Designing a minibinder against a DUF4351 domain-containing protein

A lone tryptophan stands out among the helices that form the site considered here, in the company of leucines, methionines and arginines. The target is a DUF4351 domain-containing protein from Gammaproteobacteria, possibly one domain of a longer chain, and the binder is a helical miniprotein of 69 residues. Every structure and every statement about binding below comes from computation, with no experiment behind it.

Target sequence: MEASDNVFALVVMAQIRAKVTDDAETLKRWKFRLMRLMYERGYERALIVELFRLIDWMIRLPEELEAEFRRELYAYEEQYQMPYVTTVERAGIEKGKIVGMQQGEATILMMQLEEKFGSDSLAAHRERIVAADPEELLQWSKRILTAETPETVFH

Starting binder: SSPEEERERRNELMRALAFIIADIIAEDATPEDRRELRALQREVRENPDSQEAMMRLVMAIGRIGARLQ

Predicted complex (target, then binder):
């Protein structure tokens, strides 16, 4: 149910991207127009950052155009003294590395859990693994090597 | 944060994104299509918990966006 509502929003965005993607320069212009409108609508900083991440995930540009888009975006934010995305992006190189490491650890742990204790165990604990912080993931990853039951992994 | 709070944040994000996309499409749309988009945005704004209103807006974005090609 809830996934269907989110799927409709994503389908609309994908349809728009597909309709304008014959030309990568046109796609870059659409991406920038979406970003510009975020600021014009007056959303709070936290929401603008979330919108940027979603737009960035959905609208992928070739490497050269992505670099141009980033430069234009950062210049736009500095001109209007609203460095919301710029600040997160400059910090996000390190956070992106950290998030990628956490996703990899979570994926490996889920694979180990399913292999060692079966699919029902994975289903029972999947959500907590996906939501876990780095310290929890590390701790559980150590425990699963010697655990005899799934419950002893997640103390 | 609770599952309900996370759901509400997600819904807020989806509404904001739909409004931004509707605005960019409306800039290039015919006057008739623009009026439709604005009416649907108003309906969602006035009924932020209505899934039906959100669905109508999303579907109109898709139809009108397709015509702009």
């Amino acid at each position: 149910m809830e996934a269907s509502d989110n799927v409709f929003a994503l389908v609309v965005m994908a349809q728009i991207r597909a309709k304008v993607t014959d030309d990568a320069e046109t796609l870059k212009r659409w991406k920038f127009r979406l970003m510009r409108l975020m600021y014009e609508r007056g959303y709070e900083r936290a929401l603008i950052v979330e919108l940027f991440r979603l737009i960035d995930w959905m609208i992928r540009l070739p490497e050269e155009l992505e670099a141009e888009f980033r430069r234009e975006l950062y210049a736009y934010e500095e001109q209007y003294q609203m460095p919301y995305v710029t600040t997160v992006e400059r910090a996000g190189i390190e956070k992106g590395k950290i998030v990628g490491m956490q996703q990899g650890e979570a994926t490996i742990l889920m694979m180990q859990l399913e292999e060692k204790f079966g699919s029902d165990s994975l289903a029972a604990h999947r959500e907590r693994i996906v939501a876990a912080d780095p310290e929890e993931l590390l701790q559980w990853s150590k425990r699963i090597l010697t655990a005899e039951t799934p419950e002893t992994v997640f103390h | 944060s609770s599952p309900e709070e996370e759901r509400e944040r997600r819904n807020e994000l989806m509404r904001a994104l739909a409004f931004i996309i509707a605005d960019i499409i409306a800039e290039d749309a015919t006057p008739e299509d623009r009026r439709e988009l604005r009416a649907l945005q108003r309906e969602v704004r006035e009924n932020p918990d209505s899934q039906e209103a959100m669905m109508r807006l999303v579907m109109a974005i898709g139809r009108i966006g397709a015509r702009l090609q």

Each mutant is made from the best design so far, called the baseline, and is compared with it. The first baseline is the starting binder, which the modelling cannot place reliably on the target.

Mutant 1. Asp49Asn removes a negative charge from a binder loop, at a position with no known partner on the target. In comparison to the baseline, this mutant shows essentially no change in predicted affinity. Its placement is still uncertain, and the replacement is not kept.

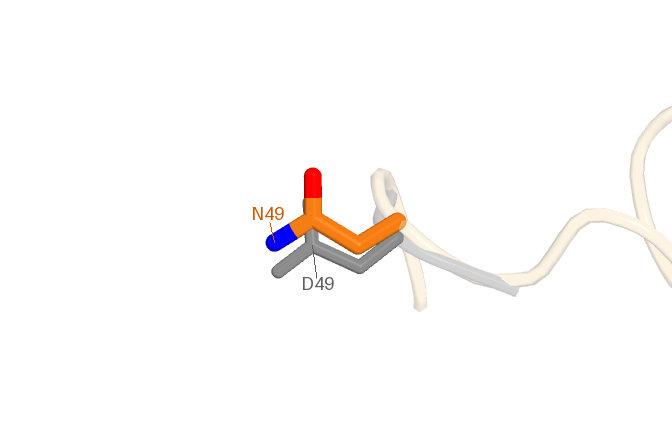
Asp49Asn, with no target residue near enough to draw; close-ups show the old side chain in gray, the new one in orange and target residues in blue. Each close-up shows one of several predicted models, with close polar atoms joined by dashes; a bond that most other predictions lack is treated as absent in the text.

Mutant 2. Ile25Asp exchanges a hydrophobic side chain in the binder's first helix, as yet without assignable contacts, for a short acidic one. The binder is predicted to end up binding worse. No dependable complex emerges to explain why, and Ile25 stays.

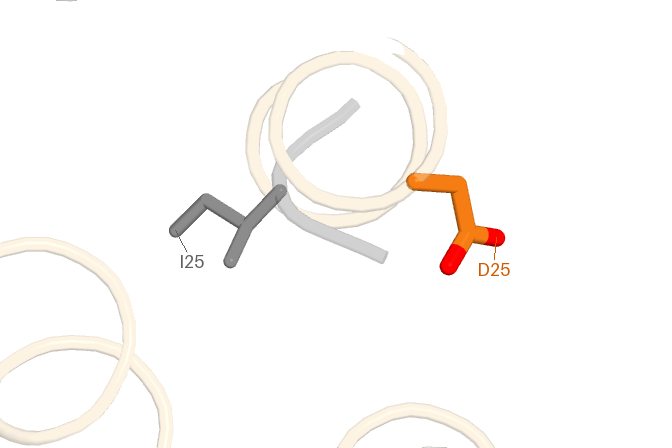
Ile25Asp, with no target residue close enough to appear.

Mutant 3. Leu13Arg puts a long, positive side chain in the first helix, where the leucine's partners are undetermined. With this replacement, the binder is expected to bind less tightly. Its position remains unresolved, so loss of a useful greasy surface is only a guess. The baseline stands.

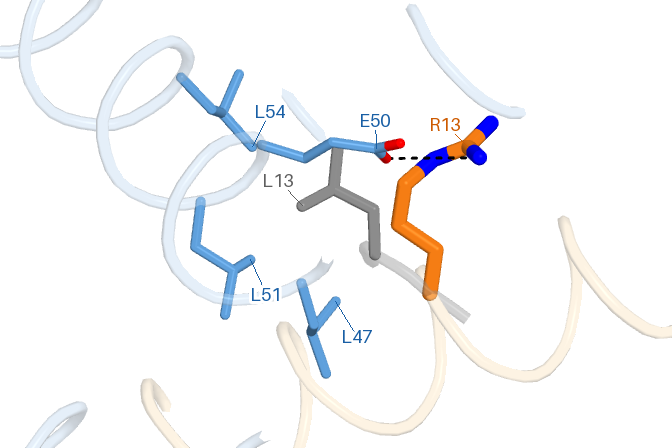
Leu13Arg beside target Leu47, Glu50, Leu51 and Leu54.

Mutant 4. Ile20Gln makes another first-helix position polar, again with no established contacts to go on. Predicted binding worsens. The mutant has no trustworthy docking either, although a need for nonpolar character here would fit the result. Ile20 is retained.

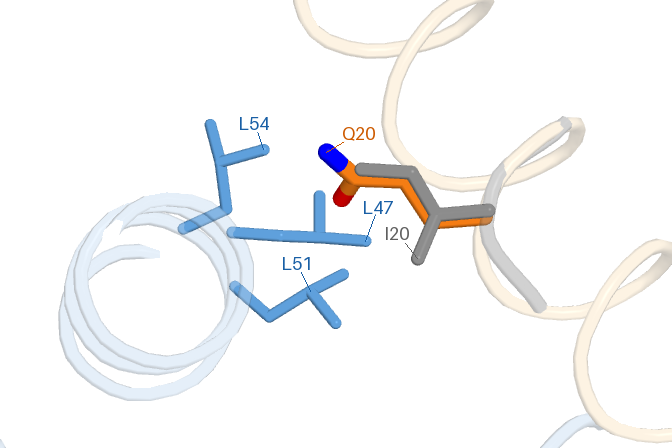
Ile20Gln with target Leu47, Leu51 and Leu54.

Mutant 5. Leu13Asn returns to the binder's Leu13, still unplaced, with a small neutral amide. Once it is introduced, the modelled interaction weakens, and no firm arrangement appears. A charged and an uncharged polar residue have both fallen short, which suggests that this position needs a hydrophobic side chain. Leu13 stays.

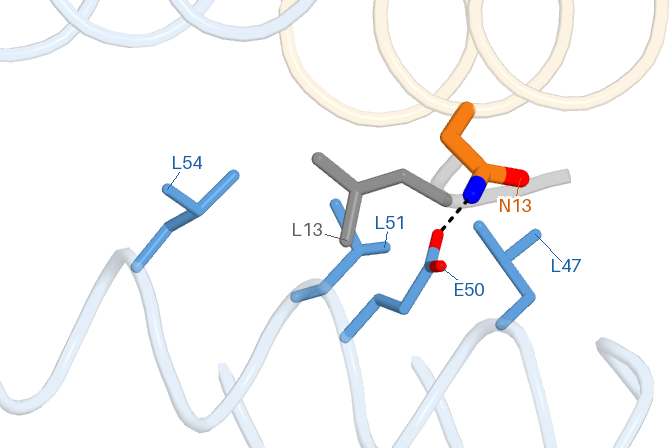
Leu13Asn near target Leu47, Glu50, Leu51 and Leu54.

Mutant 6. Phe19Gln trades an aromatic ring in the first helix, whose contacts are unknown, for an amide. Relative to the baseline, predicted affinity is about the same. With the complex still ill defined, this says little about the ring's role, and the baseline is unchanged.

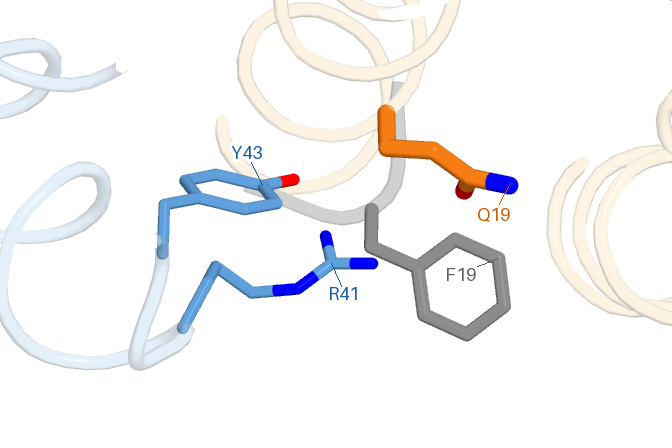
Phe19Gln alongside target Arg41 and Tyr43.

Mutant 7. Leu17Val and Asp23Asn together shorten a hydrophobic side chain and neutralize an acid, both in the first helix and neither with known partners. The binder ends up with poorer predicted binding. There is no reliable structure to consult, and the loss cannot be assigned to either replacement. Both are dropped.

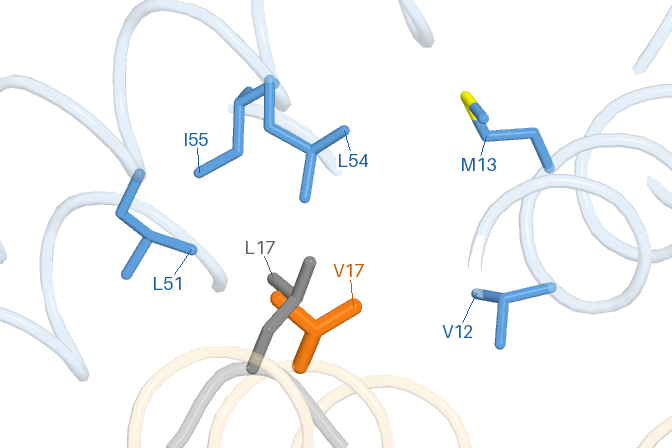
Leu17Val among target Val12, Met13, Leu51, Leu54 and Ile55.

Mutant 8. Ile25Tyr in the first helix is combined with Gln51Glu in the third; neither old residue has definable contacts. With this pair, the binder is expected to bind more tightly, and a credible complex now appears. Tyr25 rests against target Arg17 and Trp30. Glu51 lies against target Glu2 and Ala3 and hydrogen bonds to the backbone of Ala3, while its own backbone bonds to target Asn6. The two may anchor separate patches, but this mutant cannot divide the credit. It becomes the baseline.

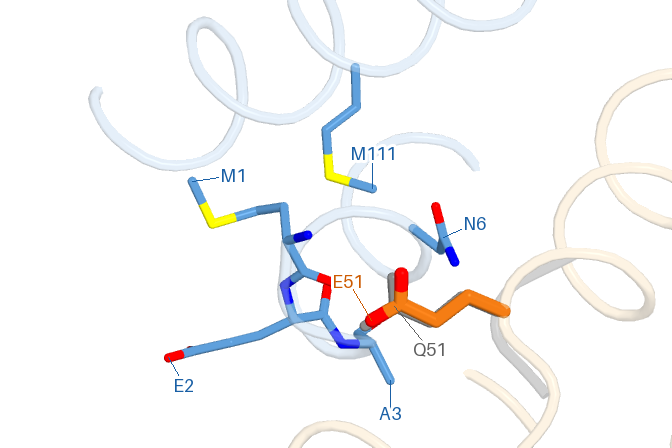
Gln51Glu with target Met1, Glu2, Ala3, Asn6 and Met111.

Mutant 9. Tyr25Ser removes the binder ring that lies against target Arg17 and Trp30, leaving a small side chain with a hydroxyl. Predicted binding worsens greatly, and the binder loses its defined placement even though Glu51 is still present. A hydroxyl so near the backbone apparently cannot stand in for the ring. Tyr25 stays.

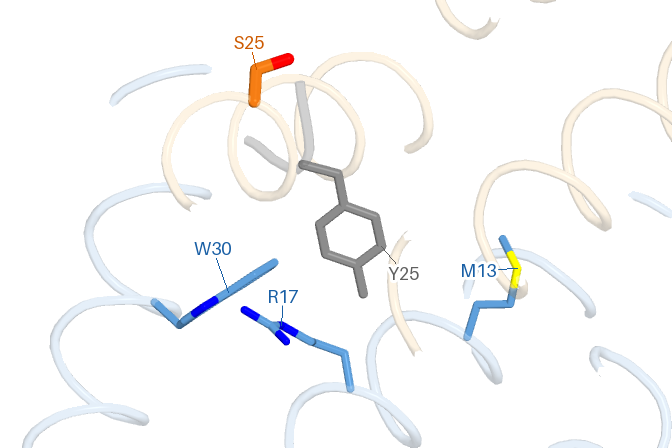
Tyr25Ser shown with target Met13, Arg17 and Trp30.

Mutant 10. Tyr25Val replaces the same ring, the partner of target Arg17 and Trp30, with a small hydrophobic branch. The modelled interaction weakens, and the docking again becomes uncertain. Considering the aspartate and serine results too, the position probably needs the reach and flat face of an aromatic residue, which suit both tryptophan and arginine neighbours. The baseline keeps its tyrosine.

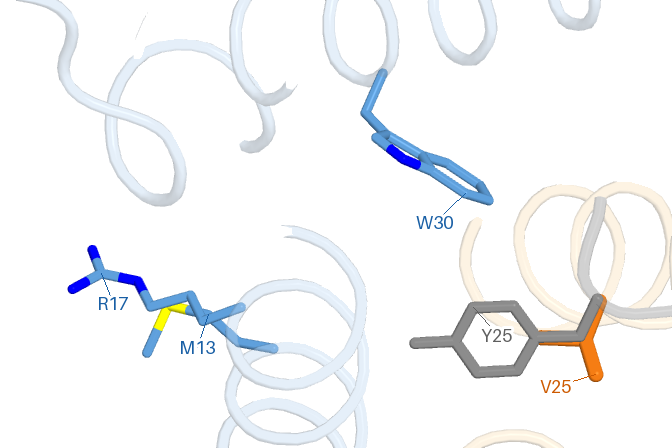
Tyr25Val next to target Met13, Arg17 and Trp30.

Mutant 11. Met55Tyr alters a third-helix residue that touches target Asn6. Compared with the baseline, the mutant shows no real change in predicted affinity. Tyr55 hydrogen bonds to target Glu115, and binder Ile21, Val58 and Gln69 gain contacts with target Val12, Phe8 and Lys19, respectively. The contacts do not explain why these additions bring no benefit. Met55 is retained.

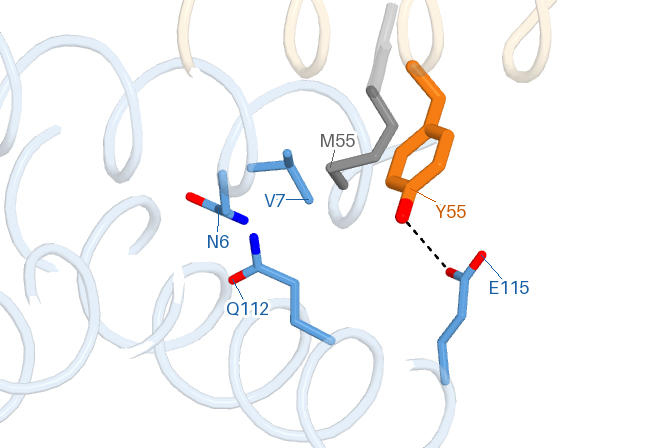
Met55Tyr with target Asn6, Val7, Gln112 and Glu115.

Mutant 12. Ile24Ser shrinks a first-helix side chain that sits against target Trp30, Arg33, Leu34 and Leu37. The binder is predicted to end up binding far better. Ser24 hydrogen bonds to Trp30, and its backbone bonds to Arg33. Binder Asp23 now meets target Leu37, and binder Glu27 forms a salt bridge with target Arg36, while binder Leu17 and Ile20 lose touch with target Ile55 and Leu37, respectively. The isoleucine may have been too bulky, with serine letting the helix settle where polar partners line up. This is the new baseline.

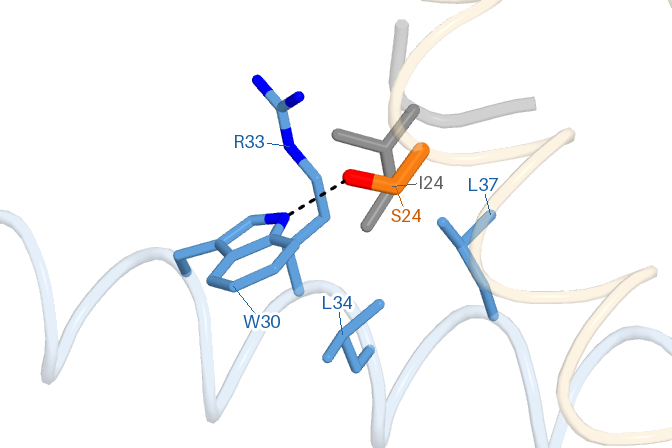
Ile24Ser amid target Trp30, Arg33, Leu34 and Leu37.

Mutant 13. Glu12Arg reverses the charge of a first-helix residue that contacts target Leu47. With it, the binder is expected to bind more tightly. Arg12 has no lasting partner on the target, and the binder shifts position, so direct contacts do not account for the gain. Removing an acid from beside a leucine, or changing the binder's overall charge, might contribute. Arg12 is carried into the baseline.

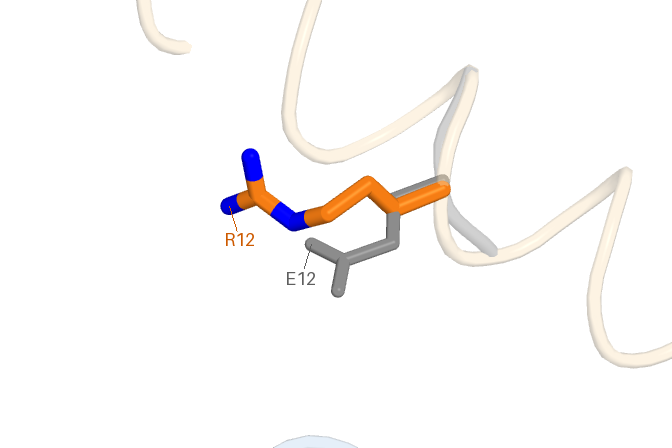
Glu12Arg, with no target residue within drawing range.

Mutant 14. Ile20Leu moves the branch point of a binder side chain that touches target Met38. Predicted binding worsens. Leu20 reaches target Leu37, Met38, Tyr43 and Leu51, and binder Ala16 gains target Leu47, but binder Glu51 loses its hydrogen bond to the backbone of target Ala3. The new shape may nudge the binder at the expense of that distant bond. Since glutamine also fared poorly, both shape and nonpolar character seem to matter. Ile20 stays.

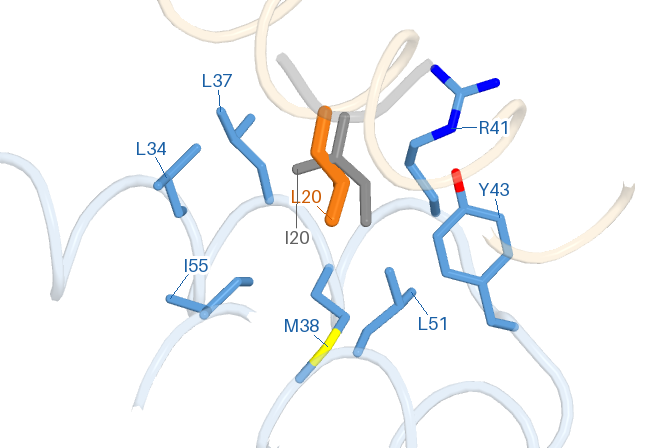
Ile20Leu surrounded by target Leu34, Leu37, Met38, Arg41, Tyr43, Leu51 and Ile55.

Mutant 15. Ile20Leu is now paired with Gly62Asn in the third helix; the isoleucine contacts target Met38, and the glycine only grazes target Val11. Once both are introduced, the modelled interaction weakens. Leu20 finds the same partners as before, and Asn62 finds no stable one. Binder Ser24 gains contact with target Arg33, while the bond from binder Glu51 to target Ala3 is again missing. Leucine alone already costs predicted affinity, so the asparagine's own effect is unclear. Neither is kept.

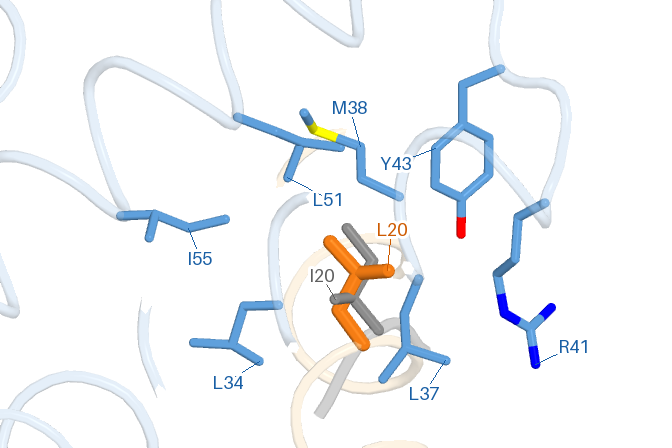
Ile20Leu in the double mutant, with target Leu34, Leu37, Met38, Arg41, Tyr43, Leu51 and Ile55.

Mutant 16. Asp23Ala removes a first-helix carboxylate from a residue that touches target Leu37 and forms a salt bridge with target Arg41. Against the baseline, the mutant shows a large loss of predicted affinity. Ala23 still meets Leu37, but the salt bridge is gone, as is the bond from binder Glu51 to target Ala3. Binder Glu27 gaining contact with target Arg33, and binder Arg38 parting from the like-charged Arg41, evidently do not compensate. The salt bridge is probably an anchor, and Asp23 remains.

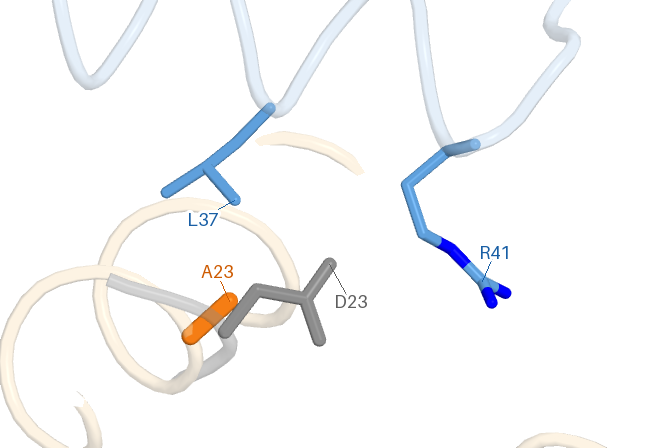
Asp23Ala facing target Leu37 and Arg41.

Mutant 17. Arg45Glu reverses a positive charge in the binder's second helix that lies close to target Arg41. The binder is predicted to bind about as well as before. Glu45 does turn the like-charge pairing into a salt bridge, but this may add little because binder Asp23 already engages that arginine. The replacement is not adopted.

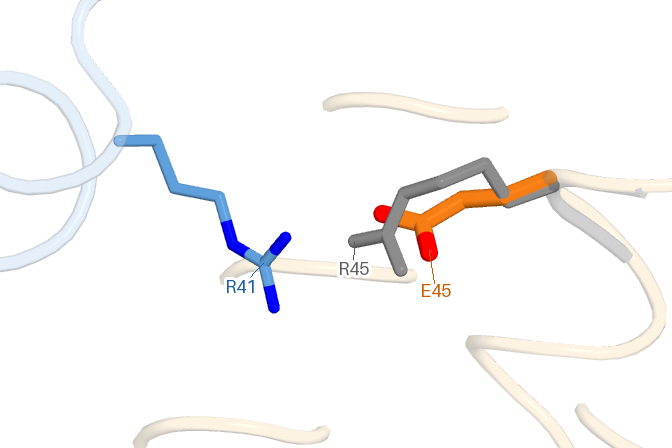
Arg45Glu opposite target Arg41.

The best design overall is mutant 13, carrying Glu12Arg, Ile24Ser, Ile25Tyr and Gln51Glu. It is predicted to bind far better than the starting binder, and its modelled interface is well defined.

Final binder: SSPEEERERRNRLMRALAFIIADSYAEDATPEDRRELRALQREVRENPDSEEAMMRLVMAIGRIGARLQ

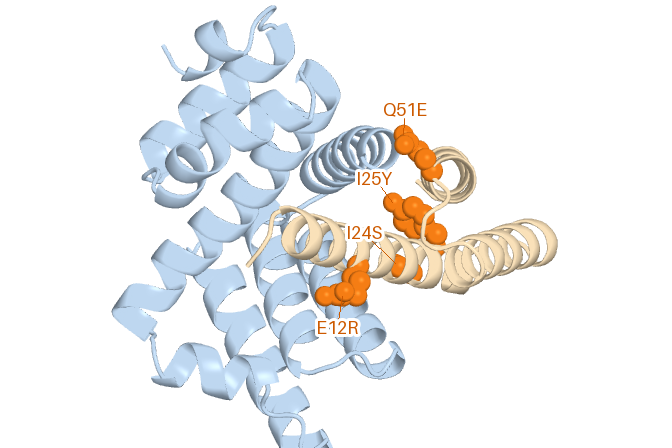
The whole final complex, with the target in pale blue, the binder in pale orange and side chains that differ from the start as orange spheres.

The predictions favor a first helix that offers the target a hydrophobic stretch followed by precisely placed polar and aromatic groups. In the final model, binder Leu13 fits against target Leu47, Leu51 and Leu54, and Ile20 against target Met38. Binder Met14, Leu17, Ala18 and Ile21 gather around target Phe8, as does Val58 from the third helix, although their individual contributions are untested.

Around target Trp30, the favored pairing is a small hydrogen-bonding serine at binder position 24 and a tyrosine at 25, which in the final model also bonds to target Gln15. The target's arginines are met by acids: binder Asp23 pairs with Arg41, Glu27 with Arg33 and Arg36, and Asp28 with Arg33. Binder Glu51 bonds to the backbone at the target's amino terminus, though its benefit is never isolated, and arginine is preferred to glutamate at binder position 12 without a steady contact.

The predictions argue against polar residues at binder position 13, glutamine or leucine at 20, isoleucine's bulk at 24, small side chains at 25 and loss of the acid at 23. Extra contacts alone, as at positions 45 and 55, bring no predicted gain.